A nanobody against an Imm33-like domain

A histidine sits in a loop beside a patch of aromatic side chains on the target, an Imm33-like domain-containing protein from Gammaproteobacteria. The starting nanobody was modelled against this site. All structures and binding effects described here were predicted, not measured.

Target: MTKEQILLCEKYSTEYYGIDFDQKVGIALQTLESEPLHALRHVDEKGTSGWFIWGGEFKDDSEFFQSLCGVHLHKYCPHILKYLALKPGYRIMIDRKGFEDIWFDNELIS

Starting nanobody: QVQLVESGGGLVQPGRSLRLSCAASGYTRSSPAMAWYRQAPGKQRELVASIFSRDYTNYADSVKGRFTISRDNGKNTVYLQMNSLKPEDTAVYYCNVYFSDYWGQGTQVTVSS

In silico complex, binder last:
Amino acid sequence: MTKEQILLCEKYSTEYYGIDFDQKVGIALQTLESEPLHALRHVDEKGTSGWFIWGGEFKDDSEFFQSLCGVHLHKYCPHILKYLALKPGYRIMIDRKGFEDIWFDNELIS
Amino acid sequence: QVQLVESGGGLVQPGRSLRLSCAASGYTRSSPAMAWYRQAPGKQRELVASIFSRDYTNYADSVKGRFTISRDNGKNTVYLQMNSLKPEDTAVYYCNVYFSDYWGQGTQVTVSS
Repeated sequence: MTKEQILLCEKYSTEYYGIDFDQKVGIALQTLESEPLHALRHVDEKGTSGWFIWGGEFKDDSEFFQSLCGVHLHKYCPHILKYLALKPGYRIMIDRKGFEDIWFDNELIS
Repeated sequence: QVQLVESGGGLVQPGRSLRLSCAASGYTRSSPAMAWYRQAPGKQRELVASIFSRDYTNYADSVKGRFTISRDNGKNTVYLQMNSLKPEDTAVYYCNVYFSDYWGQGTQVTVSS
């Protein structure tokens, strides 16, 4: 896992900022078959990595995101794992056919 | 150490409004994902609203159109504007850094005629 994460961080010229295996992500589990996959990272805090992950359209529903320990992500969304060493402020939009749009959003950290 | 302090609760009549505030201290950061939960006596705590970027907010169906979550620019404060309050909204309201271990102590909202 770390090799792909390191290469991705090098591609985007940013430092490696991993997550601890016991940190949580917010993830919309029912949406993960929809594309594109989206992720964004808020500043990490005690217990959370700051990552929020969903597929397709964002939905205004208080039950949209579930909490998941990062160690379990490989079971639900393996395609996102290589991106999760990007530091807070990064946003990701990808699909399973090679589309990749990654950018930094200051609004997440300012 | 992060501390979250809720304020603005109280006793109000049905149909009135309250604005809750959640002040974060100990932060050097301005925009974490934030949530408001509520818990009525004998019930499980439920998510009421969350804000995880300025473009994304979520609301429980029971409060949509009546409650608005918002953020104060530059002050590490998150608000819950509660309009058209109903007796069913009676609960202790807690703010939380979304999906984290940081919780406030809660503020009581009582809606009663």

Numbering runs sequentially along each chain, not by an antibody scheme. Substitutions were always in the binder, and each mutant was built on and compared with the current lead, initially the starting nanobody.

The first mutant combined S to Y at position 31 with P to L at position 32, in CDR1. The serine had hydrogen-bonded to the target's histidine, H42, and to its S110, while the proline only grazed H42. Predicted binding was much weaker, with no reliable pose. The larger side chains may have crowded the loop.

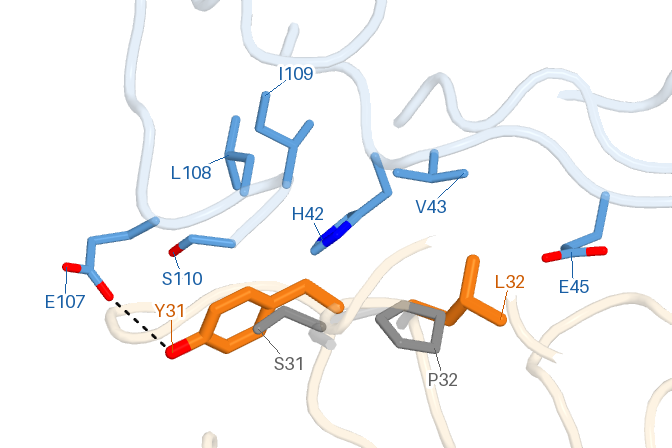
S to Y at position 31 and P to L at position 32 near target H42 and S110, with old side chains gray, new ones orange and target residues blue. Dashes in these pictures mark polar contacts in a single prediction; the text counts only contacts that most of the models share.

Next came S to E at position 100, where the CDR3 serine brushed target E45, K46 and T48. This was computed to be strongly unfavorable, and the pose became uncertain. Room may be limited here, and a negative charge near E45 could have added to the cost.

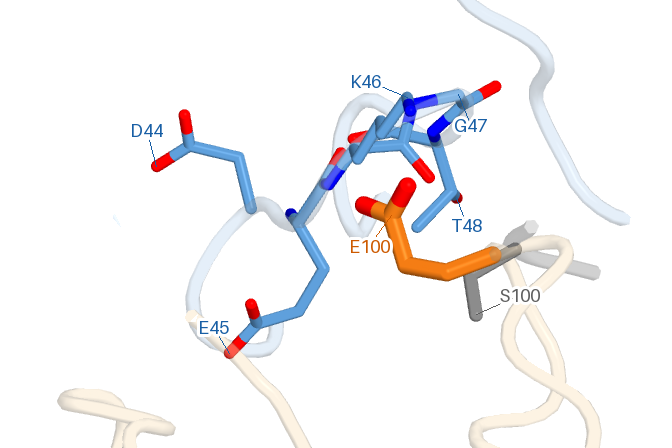
S to E at position 100, overlaid on the earlier pose, near target E45, K46 and T48.

R to P at position 29 was paired with D to L at position 101. The CDR1 arginine had no consistent partner, whereas the CDR3 aspartate lay against target K46 and shared a backbone hydrogen bond with it. The mutant came out far behind in the prediction and could not be placed reliably. A constrained CDR1 or the loss of an acid beside a lysine could have been responsible.

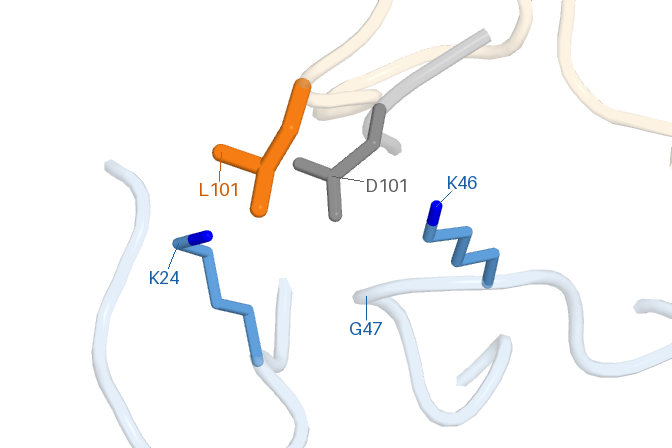
D to L at position 101, overlaid on the earlier pose, near target K24 and K46.

In CDR2, R to N at position 54 accompanied Y to L at position 59. The arginine had formed a salt bridge with target E107, and the tyrosine's backbone had bonded to target D60 and S62. Predicted binding was weaker, and the pose was doubtful. Asparagine cannot make that salt bridge, a plausible but untested cause.

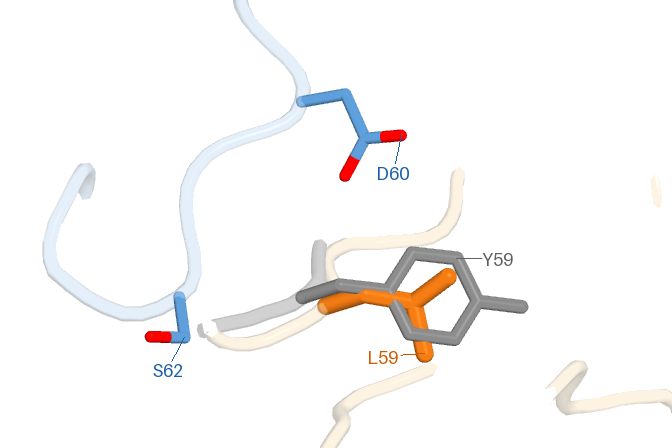
Y to L at position 59 beside target D60 and S62.

Another mutant carried A to P at position 33 and F to L at position 99. The CDR1 alanine had rested on target H42 and F52, and the CDR3 phenylalanine on target G26, F52, F65, Q66 and S67. It came out ahead in the prediction and became the current lead. Proline kept alanine's partners, while leucine touched target F52 and S67 and made a backbone hydrogen bond to target K24. A stiffer CDR1 or a better-seated CDR3 may have helped.

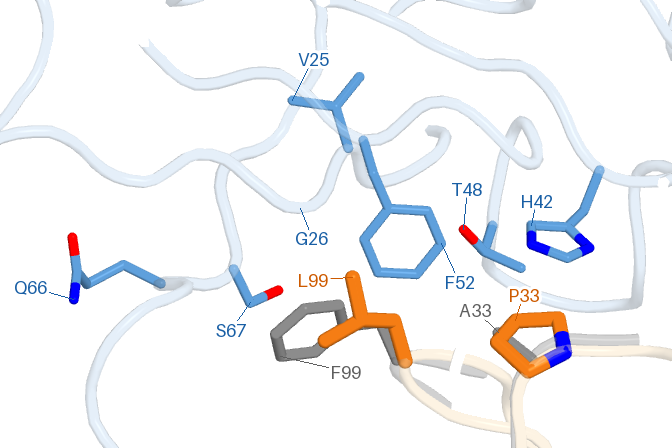
A to P at position 33 and F to L at position 99, with target H42, F52 and S67.

D to Q at position 101 replaced an aspartate that now formed a salt bridge with target K24 besides contacting K46. The substitution was computed to be highly unfavorable, leaving no trustworthy pose. Glutamine, like the earlier leucine, is uncharged, suggesting that these lysines favor an acidic partner.

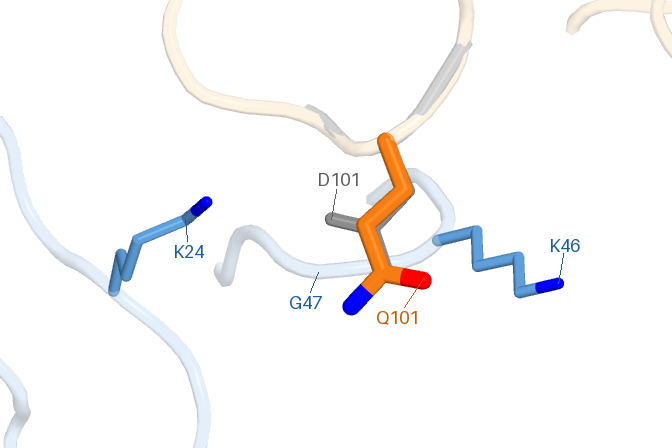
D to Q at position 101, overlaid on the earlier pose, near target K24 and K46.

N to M at position 58 came with S to Y at position 100. The CDR2 asparagine had lain against target F58 and hydrogen-bonded to the backbone of target K59 and D61; the serine skimmed target K24, E45, K46 and T48. The pair fell far behind in the prediction, without a settled pose. Methionine lacks the amide for those bonds, and tyrosine may have been too large.

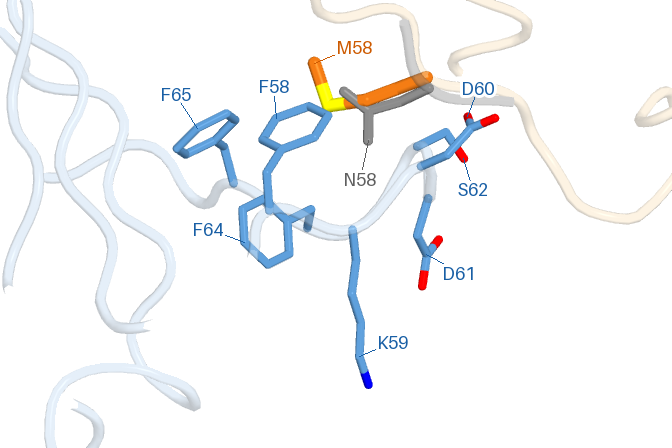
N to M at position 58 beside target F58, K59 and D61.

S to Y at position 53, a CDR2 site just grazing target E107, was tested with S to L at lightly contacting position 100. Predicted binding was much weaker. The tyrosine reached target D105 and L108 and the leucine met target T48, but binder V97 left target E45, and backbone bonds from binder R29 to target S110 and binder D101 to target K46 disappeared. The added bulk probably displaced the loops.

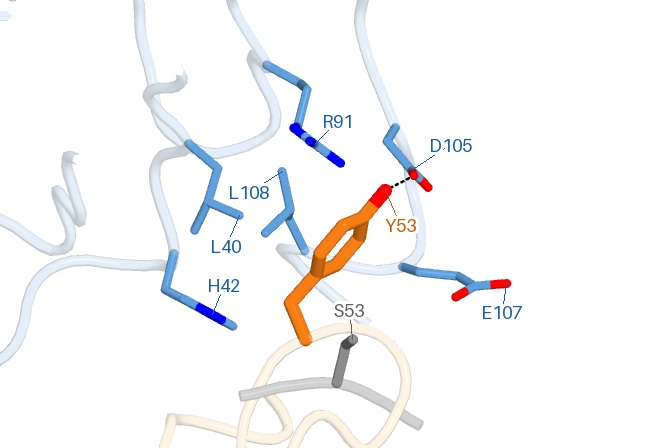
S to Y at position 53 near target D105, E107 and L108.

S to T at position 30 altered a CDR1 serine in faint contact with target V43, E45, I109 and S110. This was computed to be favorable, and the mutant became the current lead. Threonine itself only brushed S110. However, binder R29 traded its backbone bond with S110 for packing on target V43, a salt bridge with E45 and a hydrogen bond to the L108 backbone. The benefit therefore seemed indirect, with the branched residue repositioning its neighbor.

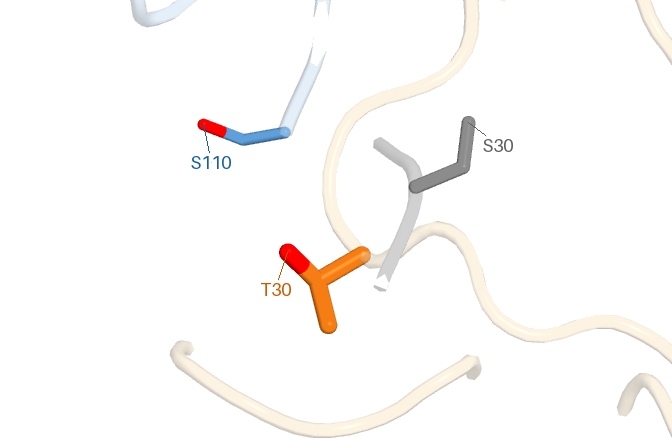
S to T at position 30 near target S110, with the old binder overlaid on the new pose.

T to Y at position 30 was then joined with L to F at position 99. The threonine had brushed target S110, and the leucine had contacted target K24 and F52. The mutant came out behind in the prediction. Tyrosine engaged target V43, I109 and S110, and phenylalanine recovered its original partners, but the bond to K24 and binder R29's recent gains were lost. Tyrosine may have taken the arginine's place.

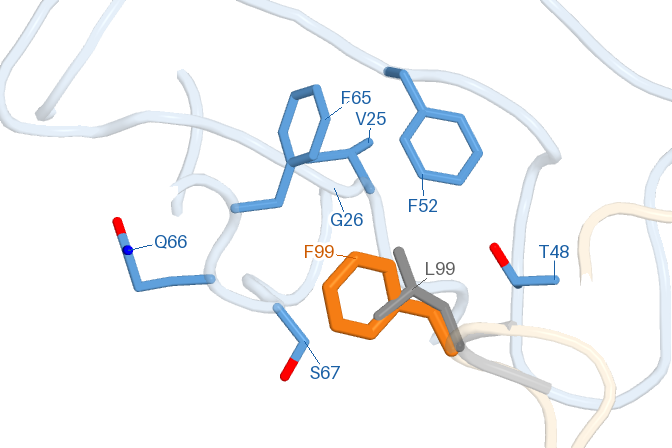
L to F at position 99 among target G26, F52, F65, Q66 and S67.

One mutant combined S to G at position 31 with S to R at position 100. The first serine had packed against target S110, sharing a backbone bond, and the second skimmed the target's K46 loop. Predicted binding was far weaker, with no dependable pose. Glycine may have loosened CDR1, or arginine crowded CDR3.

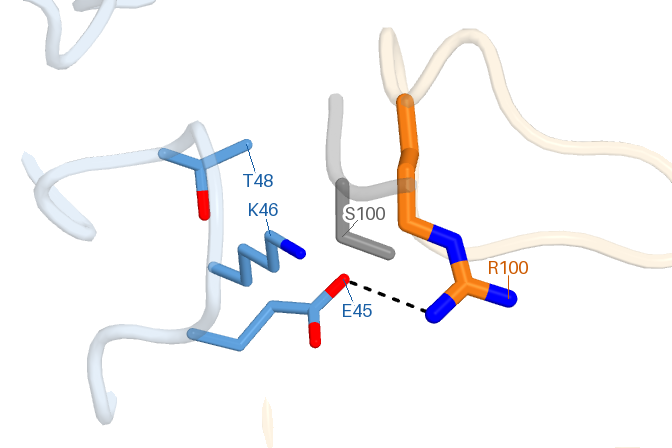
S to R at position 100 near target E45, K46 and T48.

S to T at position 31, again opposite target S110, was paired with V to T at position 97, where the CDR3 valine lay against target E45. Together they were computed to be very unfavorable, and the pose was unresolved. The original contacts offered no clear explanation for so large an effect from such modest substitutions.

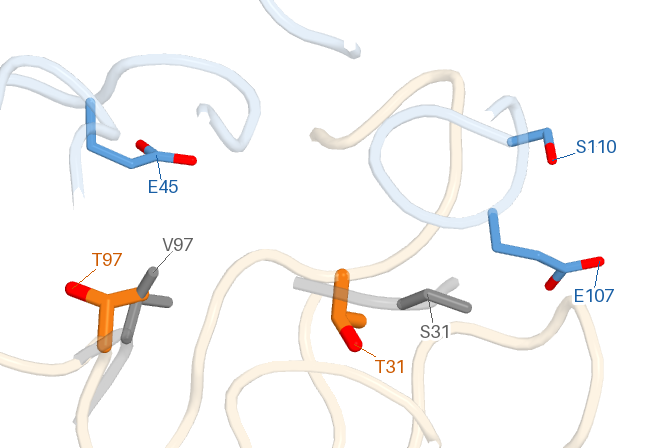
S to T at position 31 and V to T at position 97, with target E45 and S110.

P to K at position 33 accompanied Y to V at position 56. The proline had sat on target H42 and F52; the CDR2 tyrosine had covered target L40, W54 and F58 and hydrogen-bonded to R91. The prediction put this mutant far behind and gave no firm pose. Lysine may have suited the ring-lined site poorly, and valine would cover less of the aromatic patch.

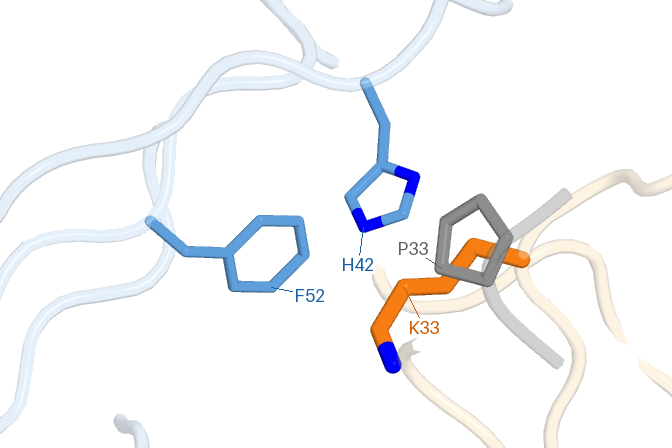
P to K at position 33 beside target H42 and F52.

L to Y at position 99 replaced the leucine touching target K24 and F52. Predicted binding was much weaker. Yet tyrosine kept both contacts, added target G26, F65 and S67, and hydrogen-bonded to the F65 backbone. These contacts did not explain the loss, although the results with phenylalanine were also consistent with a preference for leucine over a ring.

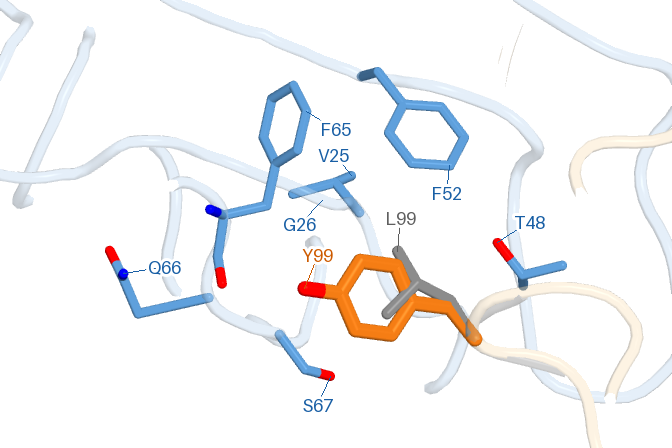
L to Y at position 99 among target G26, F52, F65 and S67.

F to M at position 52 came with Y to F at position 56, both in CDR2. The phenylalanine had packed against target L40, F52, F58 and F65, its backbone bonded to H42, while the tyrosine touched target L40, W54, F58 and R91. The mutant came out far ahead in the prediction and became the current lead. Methionine exchanged F58 for W54 and kept the other partners. The new phenylalanine stayed on W54 and F58 but lost L40 and R91. Flexible methionine beside a nonpolar ring may have fitted the patch better, though neither was tested alone. A close approach of like charges, binder D61 and target D61, also vanished.

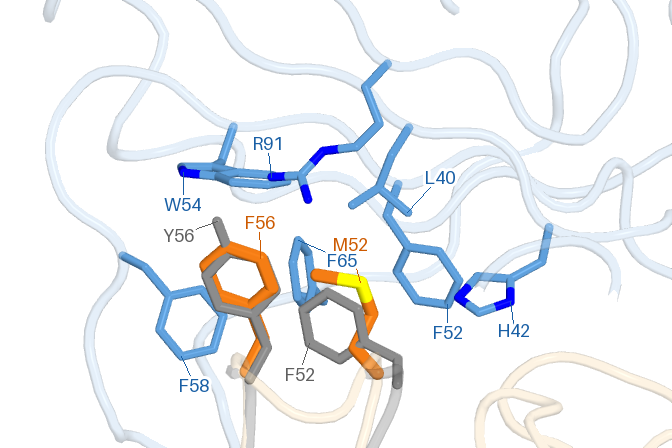
F to M at position 52 and Y to F at position 56, with target L40, F52, W54, F58, F65 and R91.

P to N at position 33, on target H42 and F52, was combined with S to K at position 53, which grazed target E107. This was computed to be strongly unfavorable. Asparagine retained only H42, and lysine reached target H42, L108 and S110, while binder R29 lost its hold on L108 and S110. Binder R54 neared target R91, and the two D61 residues approached again. Repulsion and displacement of R29 probably both contributed.

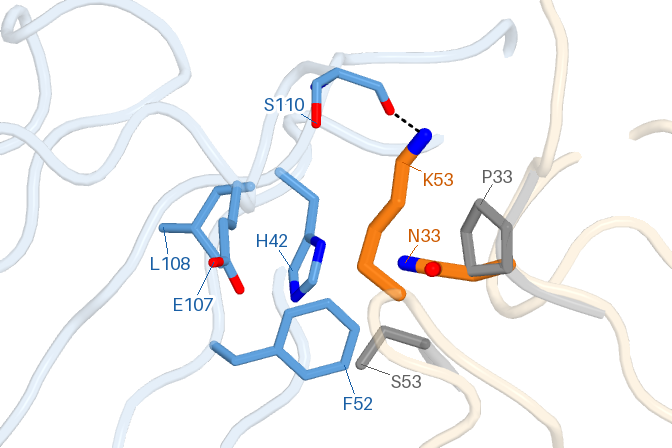
P to N at position 33 and S to K at position 53 near target H42, F52, L108 and S110, with the old binder overlaid on the new pose.

P to T at position 33 and S to T at position 100 replaced the proline on target H42 and F52 and the serine skimming target E45, K46 and T48. Predicted binding was far weaker, with no convincing pose. Position 33 may disfavor polar side chains, or position 100 may lack room for even an extra methyl group.

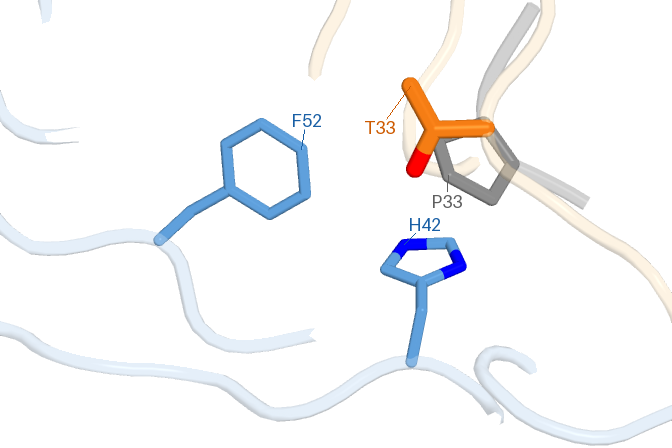
P to T at position 33 beside target H42 and F52.

The best design overall carried T30, P33, M52, F56 and L99 as its substitutions. Its predicted binding was much stronger than the starting nanobody's, and its interface was modelled with confidence.

Final nanobody: QVQLVESGGGLVQPGRSLRLSCAASGYTRTSPPMAWYRQAPGKQRELVASIMSRDFTNYADSVKGRFTISRDNGKNTVYLQMNSLKPEDTAVYYCNVYLSDYWGQGTQVTVSS

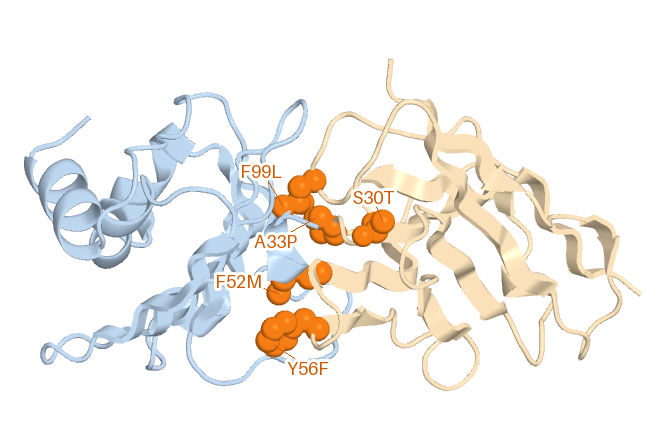
The whole final complex, with the target pale blue, the binder pale orange and side chains differing from the start as orange spheres.

The predictions favor a nonpolar center on this target: binder P33 against target H42 and F52, binder M52 and F56 on the aromatic patch, and leucine at position 99. Around it, they favor complementary charges, with binder D101 by target K24 and K46, binder R29 by target E45, and binder R54 by target E107. Threonine at position 30 appears to position R29, and binder N58 supplies an amide for the backbone of target K59 and D61.

They also favor keeping small serines at positions 31, 53 and 100, and avoiding polar residues at 33, aromatic rings at 99 and a neutral residue at 101. Many of these preferences rest on paired substitutions and remain tentative. Extra contacts were a poor guide to predicted binding, especially when a larger side chain cost its neighbors their own.